The target is gamma-glutamylcyclotransferase from Osteoglossocephalai, a group of bony fishes. The site of interest combines a largely hydrophobic N-terminal helix with nearby loops and strands rich in aromatic and polar residues.

Target sequence: MSYLTYTILLALFHQQIASKAVPATAENNGTSVSNSSVSDYFMYFAYGSNLLKERLQLKNPSAAFVTTGSLKDHVIQFGYWKKEFNNTNSWHGGVATIEESKGDVVWGVVWKMDKDNLISLDKWEGVGIGFYSPLDVTINTDEGEVLCRTYQMNNFTVHQTSPPYKQVVCLGAKQNGLPLDYIKKLEAVETNGYSGPSILDDITALKPADKGKSL

The starting binder is a helical, 93-residue minibinder with no reliable placement on the target.

Starting sequence: SDVIEILYNMNNEDFEKVLKELIEIIEKYIDEKSKNGELSEEDLRRAEDMLSKIESMLSIFQSNQEENKGKELTEEESKEIKKHALVPLIDPT

Backbone model:
């Protein structure tokens, strides 16, 4: 086994263990955490598979629901990073992004995230290789405007989503009580009919008692 | 999380070699631990999902190399081939 293979294997093993909800404060090094910020948190606006708490918890167990909200003059779309990448992702179909579209609105969830998770969330979204780009957006909520980090796909090309991806998005929308008209819009999205294995199976296996009934 | 960047920064020879070795190691791990009853159902599913992702990455990479057989690629073009192969590890929003 090459040194490079051993290094990758250890990183994959750590990633798998970390997905089992390791407490962030318990694993802090012996150096005190910086307290220089008035906020140890940031706000994250999710509009895709991370609408579902069980999905977000796989990599971000400390994420806390704050509220629902809307992003004005944007539309949710489904597709790929590039045309040539169709059906290569773990969802087997187009995945969510947002695009500017006057008069349209994207609904989603505002999550409170530990600032220590910022780098991890960016890596999850493939920022380092240019899959998604982070951006700051103003989200309208019942308690006013909230500045949130969100993500937009680079070089987006429209493609049909898959049944499992649509199911997770719709489950998350229902779980968090997004507007009924918006949920109906999501449910009306046509899919490519993929029927094989997907990440949805992993979500189901981890929390079968809570997944479909915690809405 | 560092896995994507480590793999991305390998040359293409090392990238393919590492993926092939990972597949072999993970297959052996699953087989041995499964026979001994040492894997929970959850851990088995996670290991099989990881194996499936790495197999997809290798397949995508080899297909792209075949399409470019006999061409001299720039450094950027070689990195684009690896970017495409890394998509199974990206967990979209």
């Amino acid at each position: 086994m090459s040194y490079l293979t051993y290094t990758i294997l250890l990183a994959l093993f750590h990633q798998q263990i970390a997905s089992k909800a390791v407490p962030a404060t318990a694993e802090n090094n012996g150096t005190s955490v910086s307290n220089s910020s008035v906020s140890d948190y940031f706000m994250y606006f999710a509009y895709g598979s991370n609408l579902l708490k069980e999905r977000l918890q796989l990599k971000n167990p400390s994420a806390a629901f704050v509220t629902t909200g809307s992003l004005k003059d944007h539309v949710i779309q489904f597709g790929y990073w590039k045309k040539e990448f169709n059906n290569t992702n773990s969802w087997h179909g187009g995945v969510a992004t947002i695009e500017e579209s006057k008069g349209d609105v994207v609904w989603g969830v505002v999550w409170k995230m530990d600032k220590d998770n910022l780098i991890s969330l960016d890596k999850w979204e493939g920022v380092g290789i240019g899959f998604y780009s982070p951006l700051d957006v103003t989200i309208n909520t019942d308690e006013g405007e909230v500045l949130c980090r969100t993500y937009q796909m680079n070089n987006f090309t429209v493609h049909q989503t898959s049944p499992p991806y649509k199911q997770v998005v719709c489950l998350g929308a229902k779980q968090n009580g997004l507007p009924l008209d918006y949920i109906k819009k999501l449910e009306a999205v046509e899919t490519n009919g993929y029927s094989g294995p997907s990440i949805l199976d992993d979500i189901t296996a981890l929390k079968p008692a809570d997944k479909g009934k915690s809405l | 999380s560092d896995v994507i960047e480590i793999l991305y920064n390998m040359n293409n020879e090392d990238f393919e070699k590492v993926l092939k070795e990972l597949i072999e190691i993970i297959e052996k791990y699953i087989d041995e631990k499964s026979k001994n009853g040492e894997l929970s159902e959850e851990d088995l599913r996670r290991a099989e999902d990881m194996l499936s992702k790495i197999e997809s990455m290798l397949s995508i990479f080899q297909s792209n190399q075949e399409e470019n057989k006999g061409k001299e690629l720039t450094e950027e073009e070689s990195k684009e081939i690896k970017k495409h192969a890394l998509v199974p590890l990206i967990d979209p929003t």

All structures and binding effects described here come from computer prediction, with nothing measured at the bench. Each mutant is made from, and compared with, the best design so far, called the baseline.

## Ala47His

What does a ring in place of a methyl group do on the binder's third helix? Ala47His is predicted to be advantageous and becomes the baseline. The binder now takes a defined position, with His47 against target Phe13. The larger side chain plausibly offers that aromatic residue a surface alanine cannot.

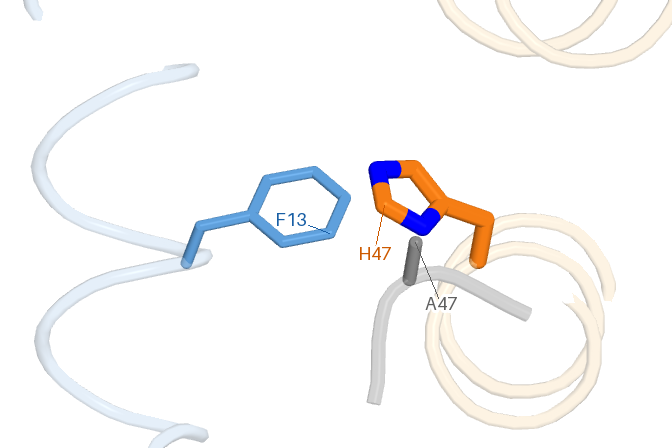
Ala47His beside target Phe13, with the old side chain gray, the new one orange and the target blue. Dashes in these pictures mark polar contacts in a single prediction; the text follows the consensus of the predictions, so the two can differ.

## Asp2Tyr, Glu5Gln and Leu7Ala

How do Asp2Tyr, Glu5Gln and Leu7Ala fare near the binder's N-terminus? They are predicted to be severely damaging. The original residues touch target Lys123, Gly128 and Ile8 respectively, whereas the mutant cannot be placed reliably. Lost charge or lost hydrophobic bulk could be responsible.

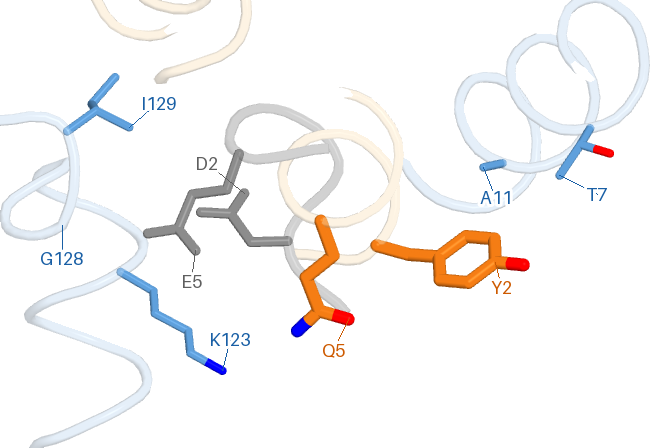
Asp2Tyr and Glu5Gln with target Lys123, Gly128 and Ile129.

## Glu80Arg and Val87Gln

What about Glu80Arg and Val87Gln in the fourth helix? This pair is predicted to be damaging. Reversing the charge removes a salt bridge to target Lys82. Gln87 keeps valine's contact with target Phe131 and trades Asn89 for Trp81, aromatic surroundings that may suit a polar amide poorly.

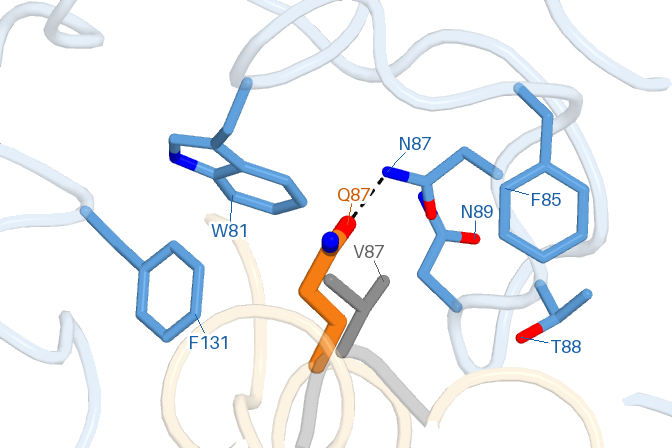
Val87Gln among target Trp81, Asn89 and Phe131.

## Glu21Arg and Ile25Ser

How does the second helix respond to Glu21Arg and Ile25Ser? The predicted effect is damaging, and the binder's position becomes uncertain. In the baseline, Glu21 hydrogen-bonds to target Thr5 and Ile25 rests against target Met1. Arginine's side chain cannot accept such a bond, and serine offers little hydrophobic surface, so either could matter.

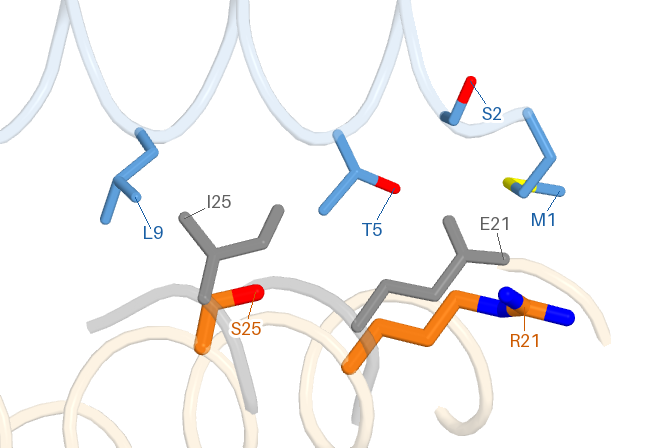
Glu21Arg and Ile25Ser near target Met1 and Thr5.

## Ile60Phe, Glu80Asp and Thr93Gln

What happens when Ile60Phe, Glu80Asp and Thr93Gln arrive together? The combination is predicted to be advantageous, and all three carry forward. On the third helix, Phe60 only grazes target Asn86, where isoleucine lay against Thr88. Asp80 preserves the salt bridge to target Lys82.

At the binder's tip, Gln93 retains backbone hydrogen bonds to target Glu125 and Tyr165, loses threonine's bond to Tyr44, and reaches Tyr47 and Asn50. Nearby, binder Asp91 gains hydrogen bonds to target Arg55 and Trp124. A better-seated tail may explain the gain, though no single substitution can take credit.

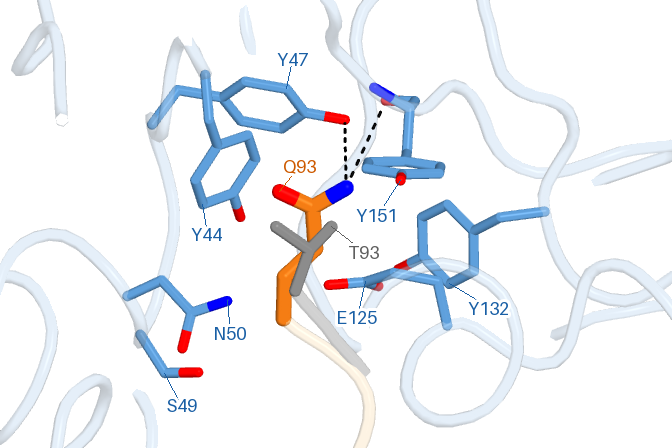
Thr93Gln with target Tyr44, Tyr47, Asn50 and Glu125.

## Glu21Asp and Asp91Lys

What if Glu21Asp shortens one acid while Asp91Lys reverses another's charge? The mutant is predicted to be highly damaging, with no dependable binding position. Asp91, in the binder's tail, forms a salt bridge with target Arg55, which lysine would probably repel. The shorter Asp21 may also struggle to reach target Thr5.

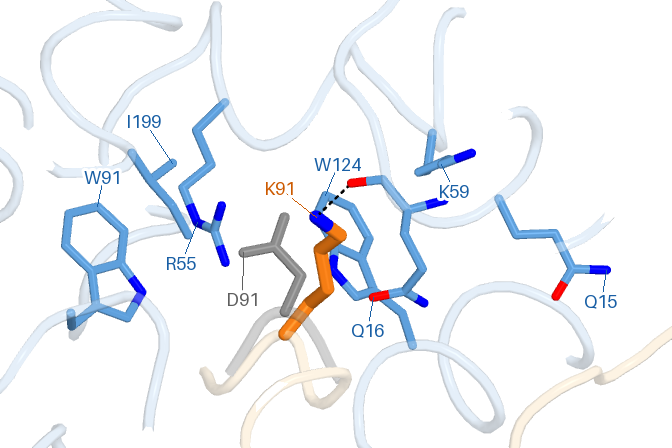
Asp91Lys near target Arg55, Lys59 and Trp124.

## Leu22Met and Asp49Glu

Do the conservative substitutions Leu22Met and Asp49Glu make a difference? They are predicted to be advantageous and join the baseline. On the second helix, Met22 keeps leucine's contacts with target Ile8 and Leu9 but leaves Thr5. On the third, Asp49 sat near the like charge of target Asp202, whereas Glu49 hydrogen-bonds to target Ser90. Exchanging repulsion for a bond may help, as may new packing of binder Arg45, Ser56 and Phe60 against target Pro197, Phe85 and Trp81 respectively.

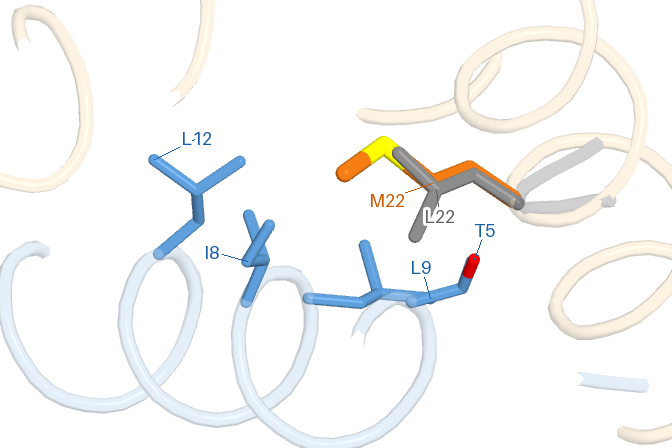
Leu22Met near target Ile8 and Leu9, with the old binder laid onto the new pose.

## Glu21Trp

How does a bulky aromatic fare in Glu21Trp? It is predicted to be damaging. Tryptophan meets target Tyr6 and Leu10 but gives up the hydrogen bond to Thr5, and binder Val3, Leu7 and Met22 all lose target Ile8. The ring seems to disturb the fit around the target's N-terminal helix.

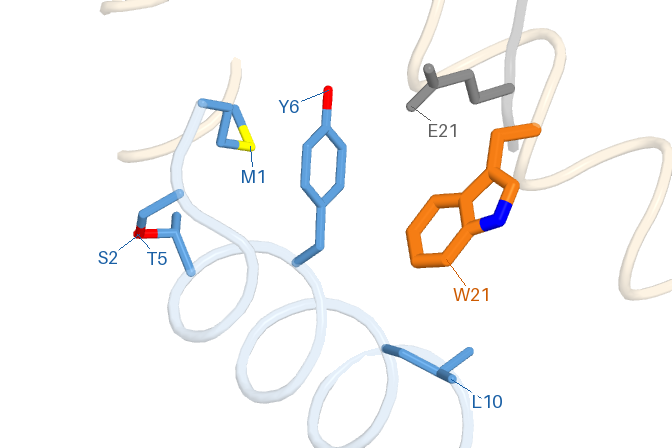
Glu21Trp with target Thr5, Tyr6 and Leu10.

## Val87Ile

What does one extra carbon do in Val87Ile? The prediction is that it is damaging. Valine nestles among target Trp81, Phe85 and Phe131, while isoleucine touches Trp81 and Asn89. Binder Glu49 also loses its bond to target Ser90, suggesting that extra bulk in this aromatic cluster shifts the wider interface.

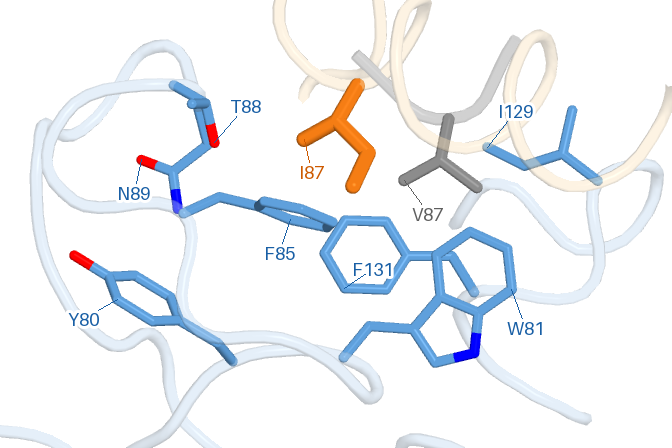
Val87Ile among target Trp81, Phe85, Asn89 and Phe131.

## Val3Ile and Pro92Lys

What comes of changing both ends with Val3Ile and Pro92Lys? The pair is predicted to be strongly damaging, leaving the binder without a trustworthy placement. Val3 normally touches target Ile8 and Leu12. Pro92 lies against target Phe131 and Tyr132, with backbone bonds to Arg55 and Trp91. Lysine might loosen this tail and repel Arg55, although its effect is not isolated.

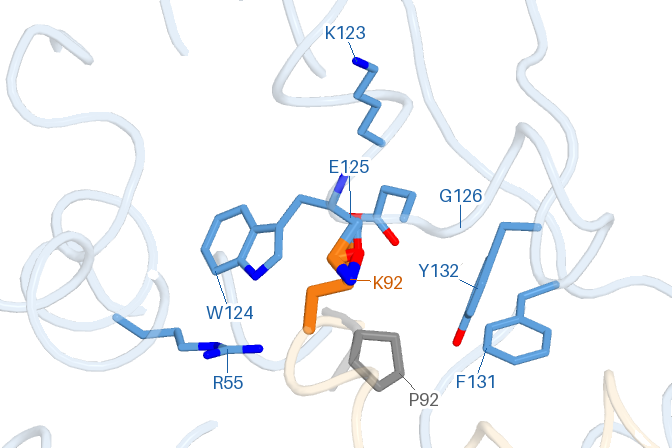
Pro92Lys beside target Arg55, Phe131 and Tyr132.

## Glu24Met

Does removing a second-helix charge with Glu24Met matter? It is predicted to be tolerated, with essentially no change, so the baseline keeps glutamate. Neither side chain engages the target consistently in this comparison, which probably explains the indifference.

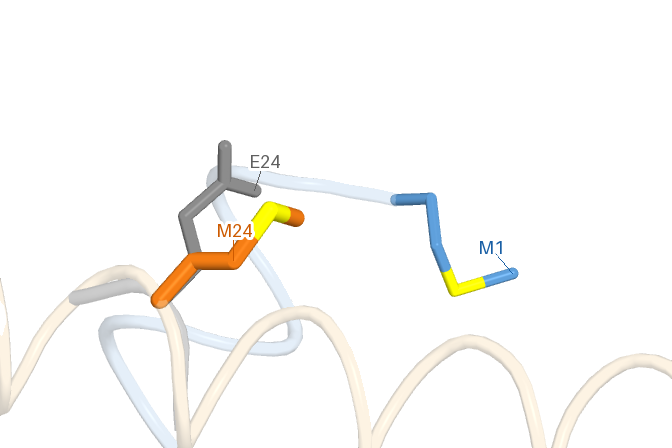
Glu24Met and target Met1.

## Glu21Leu and Phe60Leu

How do two leucines, Glu21Leu and Phe60Leu, perform? Their predicted effect is very damaging. Leu21 touches target Ser2 and Thr5, but its side chain cannot hydrogen-bond. Leu60 meets target Thr88 in place of Trp81, Glu84 and Phe85. Both the missing bond and the lost aromatic packing are plausible causes.

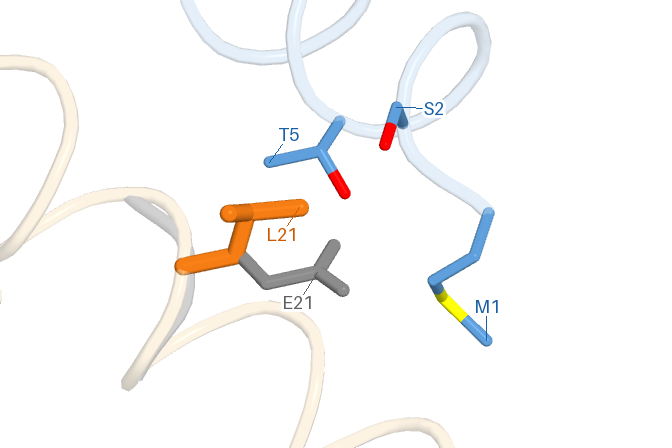
Glu21Leu near target Ser2 and Thr5, with the old binder laid onto the new pose.

## Val3Pro and Arg45Phe

What follows from Val3Pro and Arg45Phe? This mutant is predicted to be advantageous and becomes the baseline. Pro3, at the start of the first helix where proline is easily accommodated, keeps target Leu12 and exchanges Ile8 for Ala11 and Gln15. On the third helix, Phe45 retains the contact with target Pro197 without arginine's positive charge near Lys20. Improved packing and reduced repulsion may both contribute.

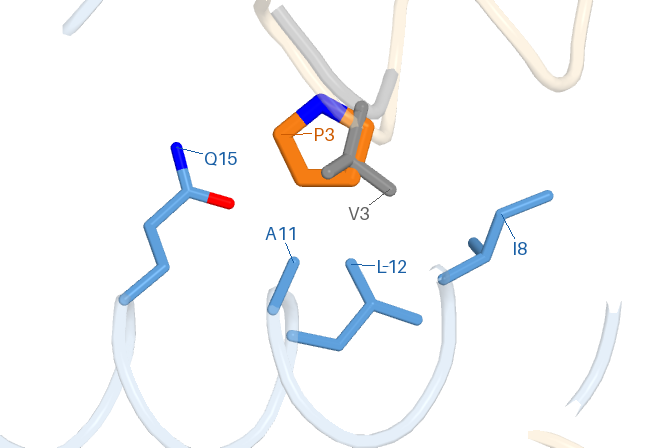
Val3Pro with target Ile8, Ala11, Leu12 and Gln15.

## Lys83Asn, Leu89Phe and Asp91Glu

How do the fourth helix and tail take Lys83Asn, Leu89Phe and Asp91Glu? Together they are predicted to be severely damaging. Asn83 and Phe89 keep their predecessors' target partners, Ile129 and Leu12. Glu91 gains a salt bridge to target Arg55 but loses aspartate's hydrogen bonds to Ser90, and binder Glu49 lets go of that serine too. Losing this network may outweigh the new charge pair.

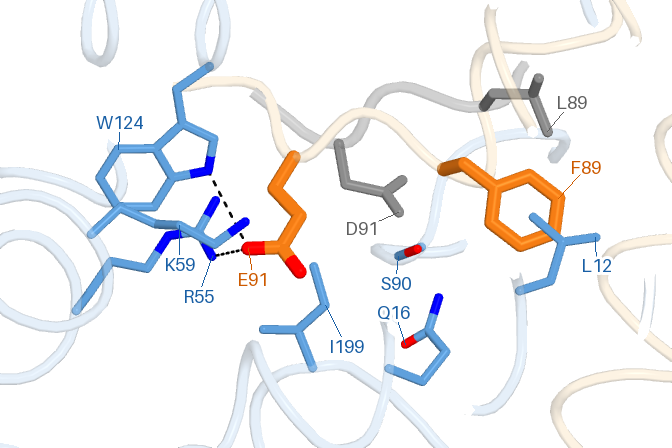
Asp91Glu and Leu89Phe with target Leu12, Arg55 and Ser90.

## Phe45Asn

What does a small polar side chain do in Phe45Asn? It is predicted to be highly damaging. Phenylalanine leans on target Pro197, while asparagine finds no lasting partner, and binder Glu49 again loses target Ser90. Aromatic rings stack well against proline, so this contact may steady the third helix.

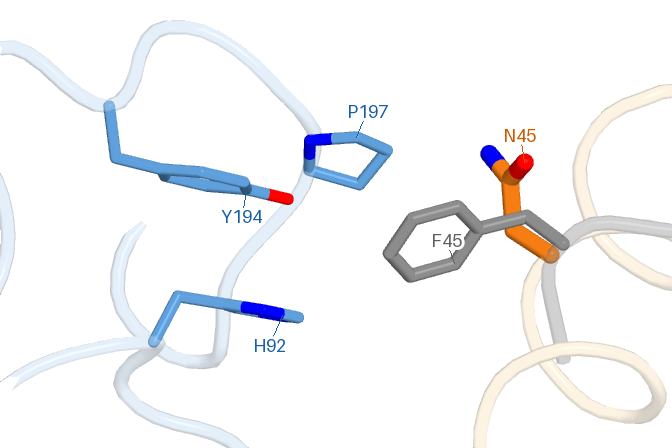
Phe45Asn near target His92, Tyr194 and Pro197.

## Leu7Ala and Ile25Pro

What about Leu7Ala in the first helix with Ile25Pro in the second? A strongly damaging effect is predicted. Ala7 no longer reaches target Ile8, and Pro25 keeps target Met1 and Leu9 but loses Tyr6. Beyond the thinner packing, a proline inside the helix may distort its backbone.

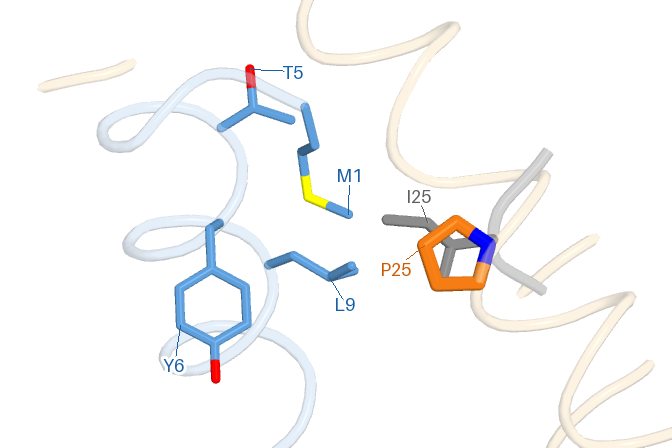
Ile25Pro beside target Met1, Tyr6 and Leu9.

## Arg46Lys and Lys83Arg

Does swapping basic residues through Arg46Lys and Lys83Arg change anything? The exchange is predicted to be tolerated but neutral, and the baseline stands. Lys46, on the third helix, only brushes target Phe13, where arginine made fuller contact. Arg83 stays on target Ile129 and adds a hydrogen bond to the Gly128 backbone. The loss and gain may cancel.

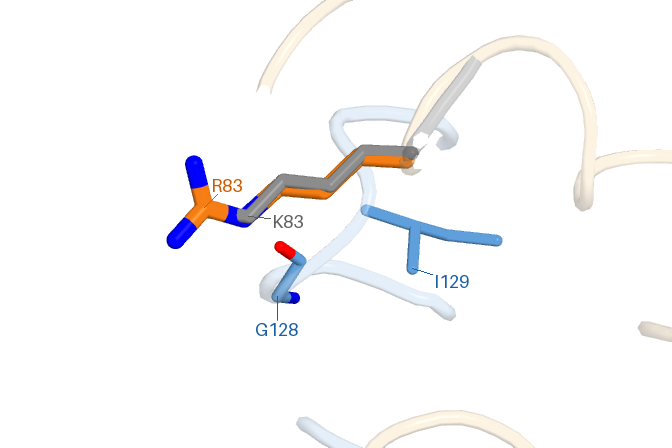
Lys83Arg with target Gly128 and Ile129.

## What this target wants

The best design overall carries Val3Pro, Leu22Met, Arg45Phe, Ala47His, Asp49Glu, Ile60Phe, Glu80Asp and Thr93Gln. It is predicted to be far better than the start, with a confidently modelled interface.

Final sequence: SDPIEILYNMNNEDFEKVLKEMIEIIEKYIDEKSKNGELSEEDLFRHEEMLSKIESMLSFFQSNQEENKGKELTEEESKDIKKHALVPLIDPQ

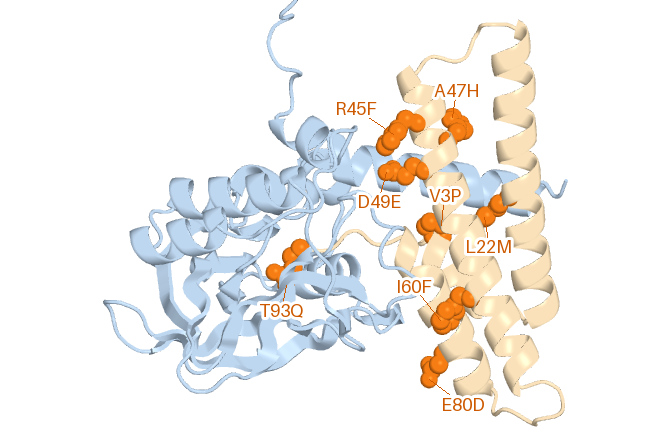
The final complex, with the target pale blue, the binder pale orange and side chains that differ from the start as orange spheres.

The predictions favor a hydrophobic cover over the target's N-terminal helix, supplied by binder Pro3, Leu7, Met22 and Ile25, with His47 against target Phe13. They also favor a compact valine at binder position 87 among target Trp81, Phe85 and Phe131, and a large packing surface such as Phe45 against target Pro197. An aromatic at binder position 60 looks useful too, though it is only tested alongside other substitutions.

The preferred polar contacts pair binder Glu21 with target Thr5, and binder Glu49 and Asp91 with target Ser90. The tail of Asp91, Pro92 and Gln93 adds backbone hydrogen bonds to target Arg55, Trp124, Glu125 and Tyr165.

On this computed evidence, a binder should avoid replacing Glu21, enlarging Val87 or putting a small polar residue at position 45. The combined mutants also caution against trimming Leu7 or Ile25, placing lysine in the tail, and bringing like charges near target Lys20 or Asp202.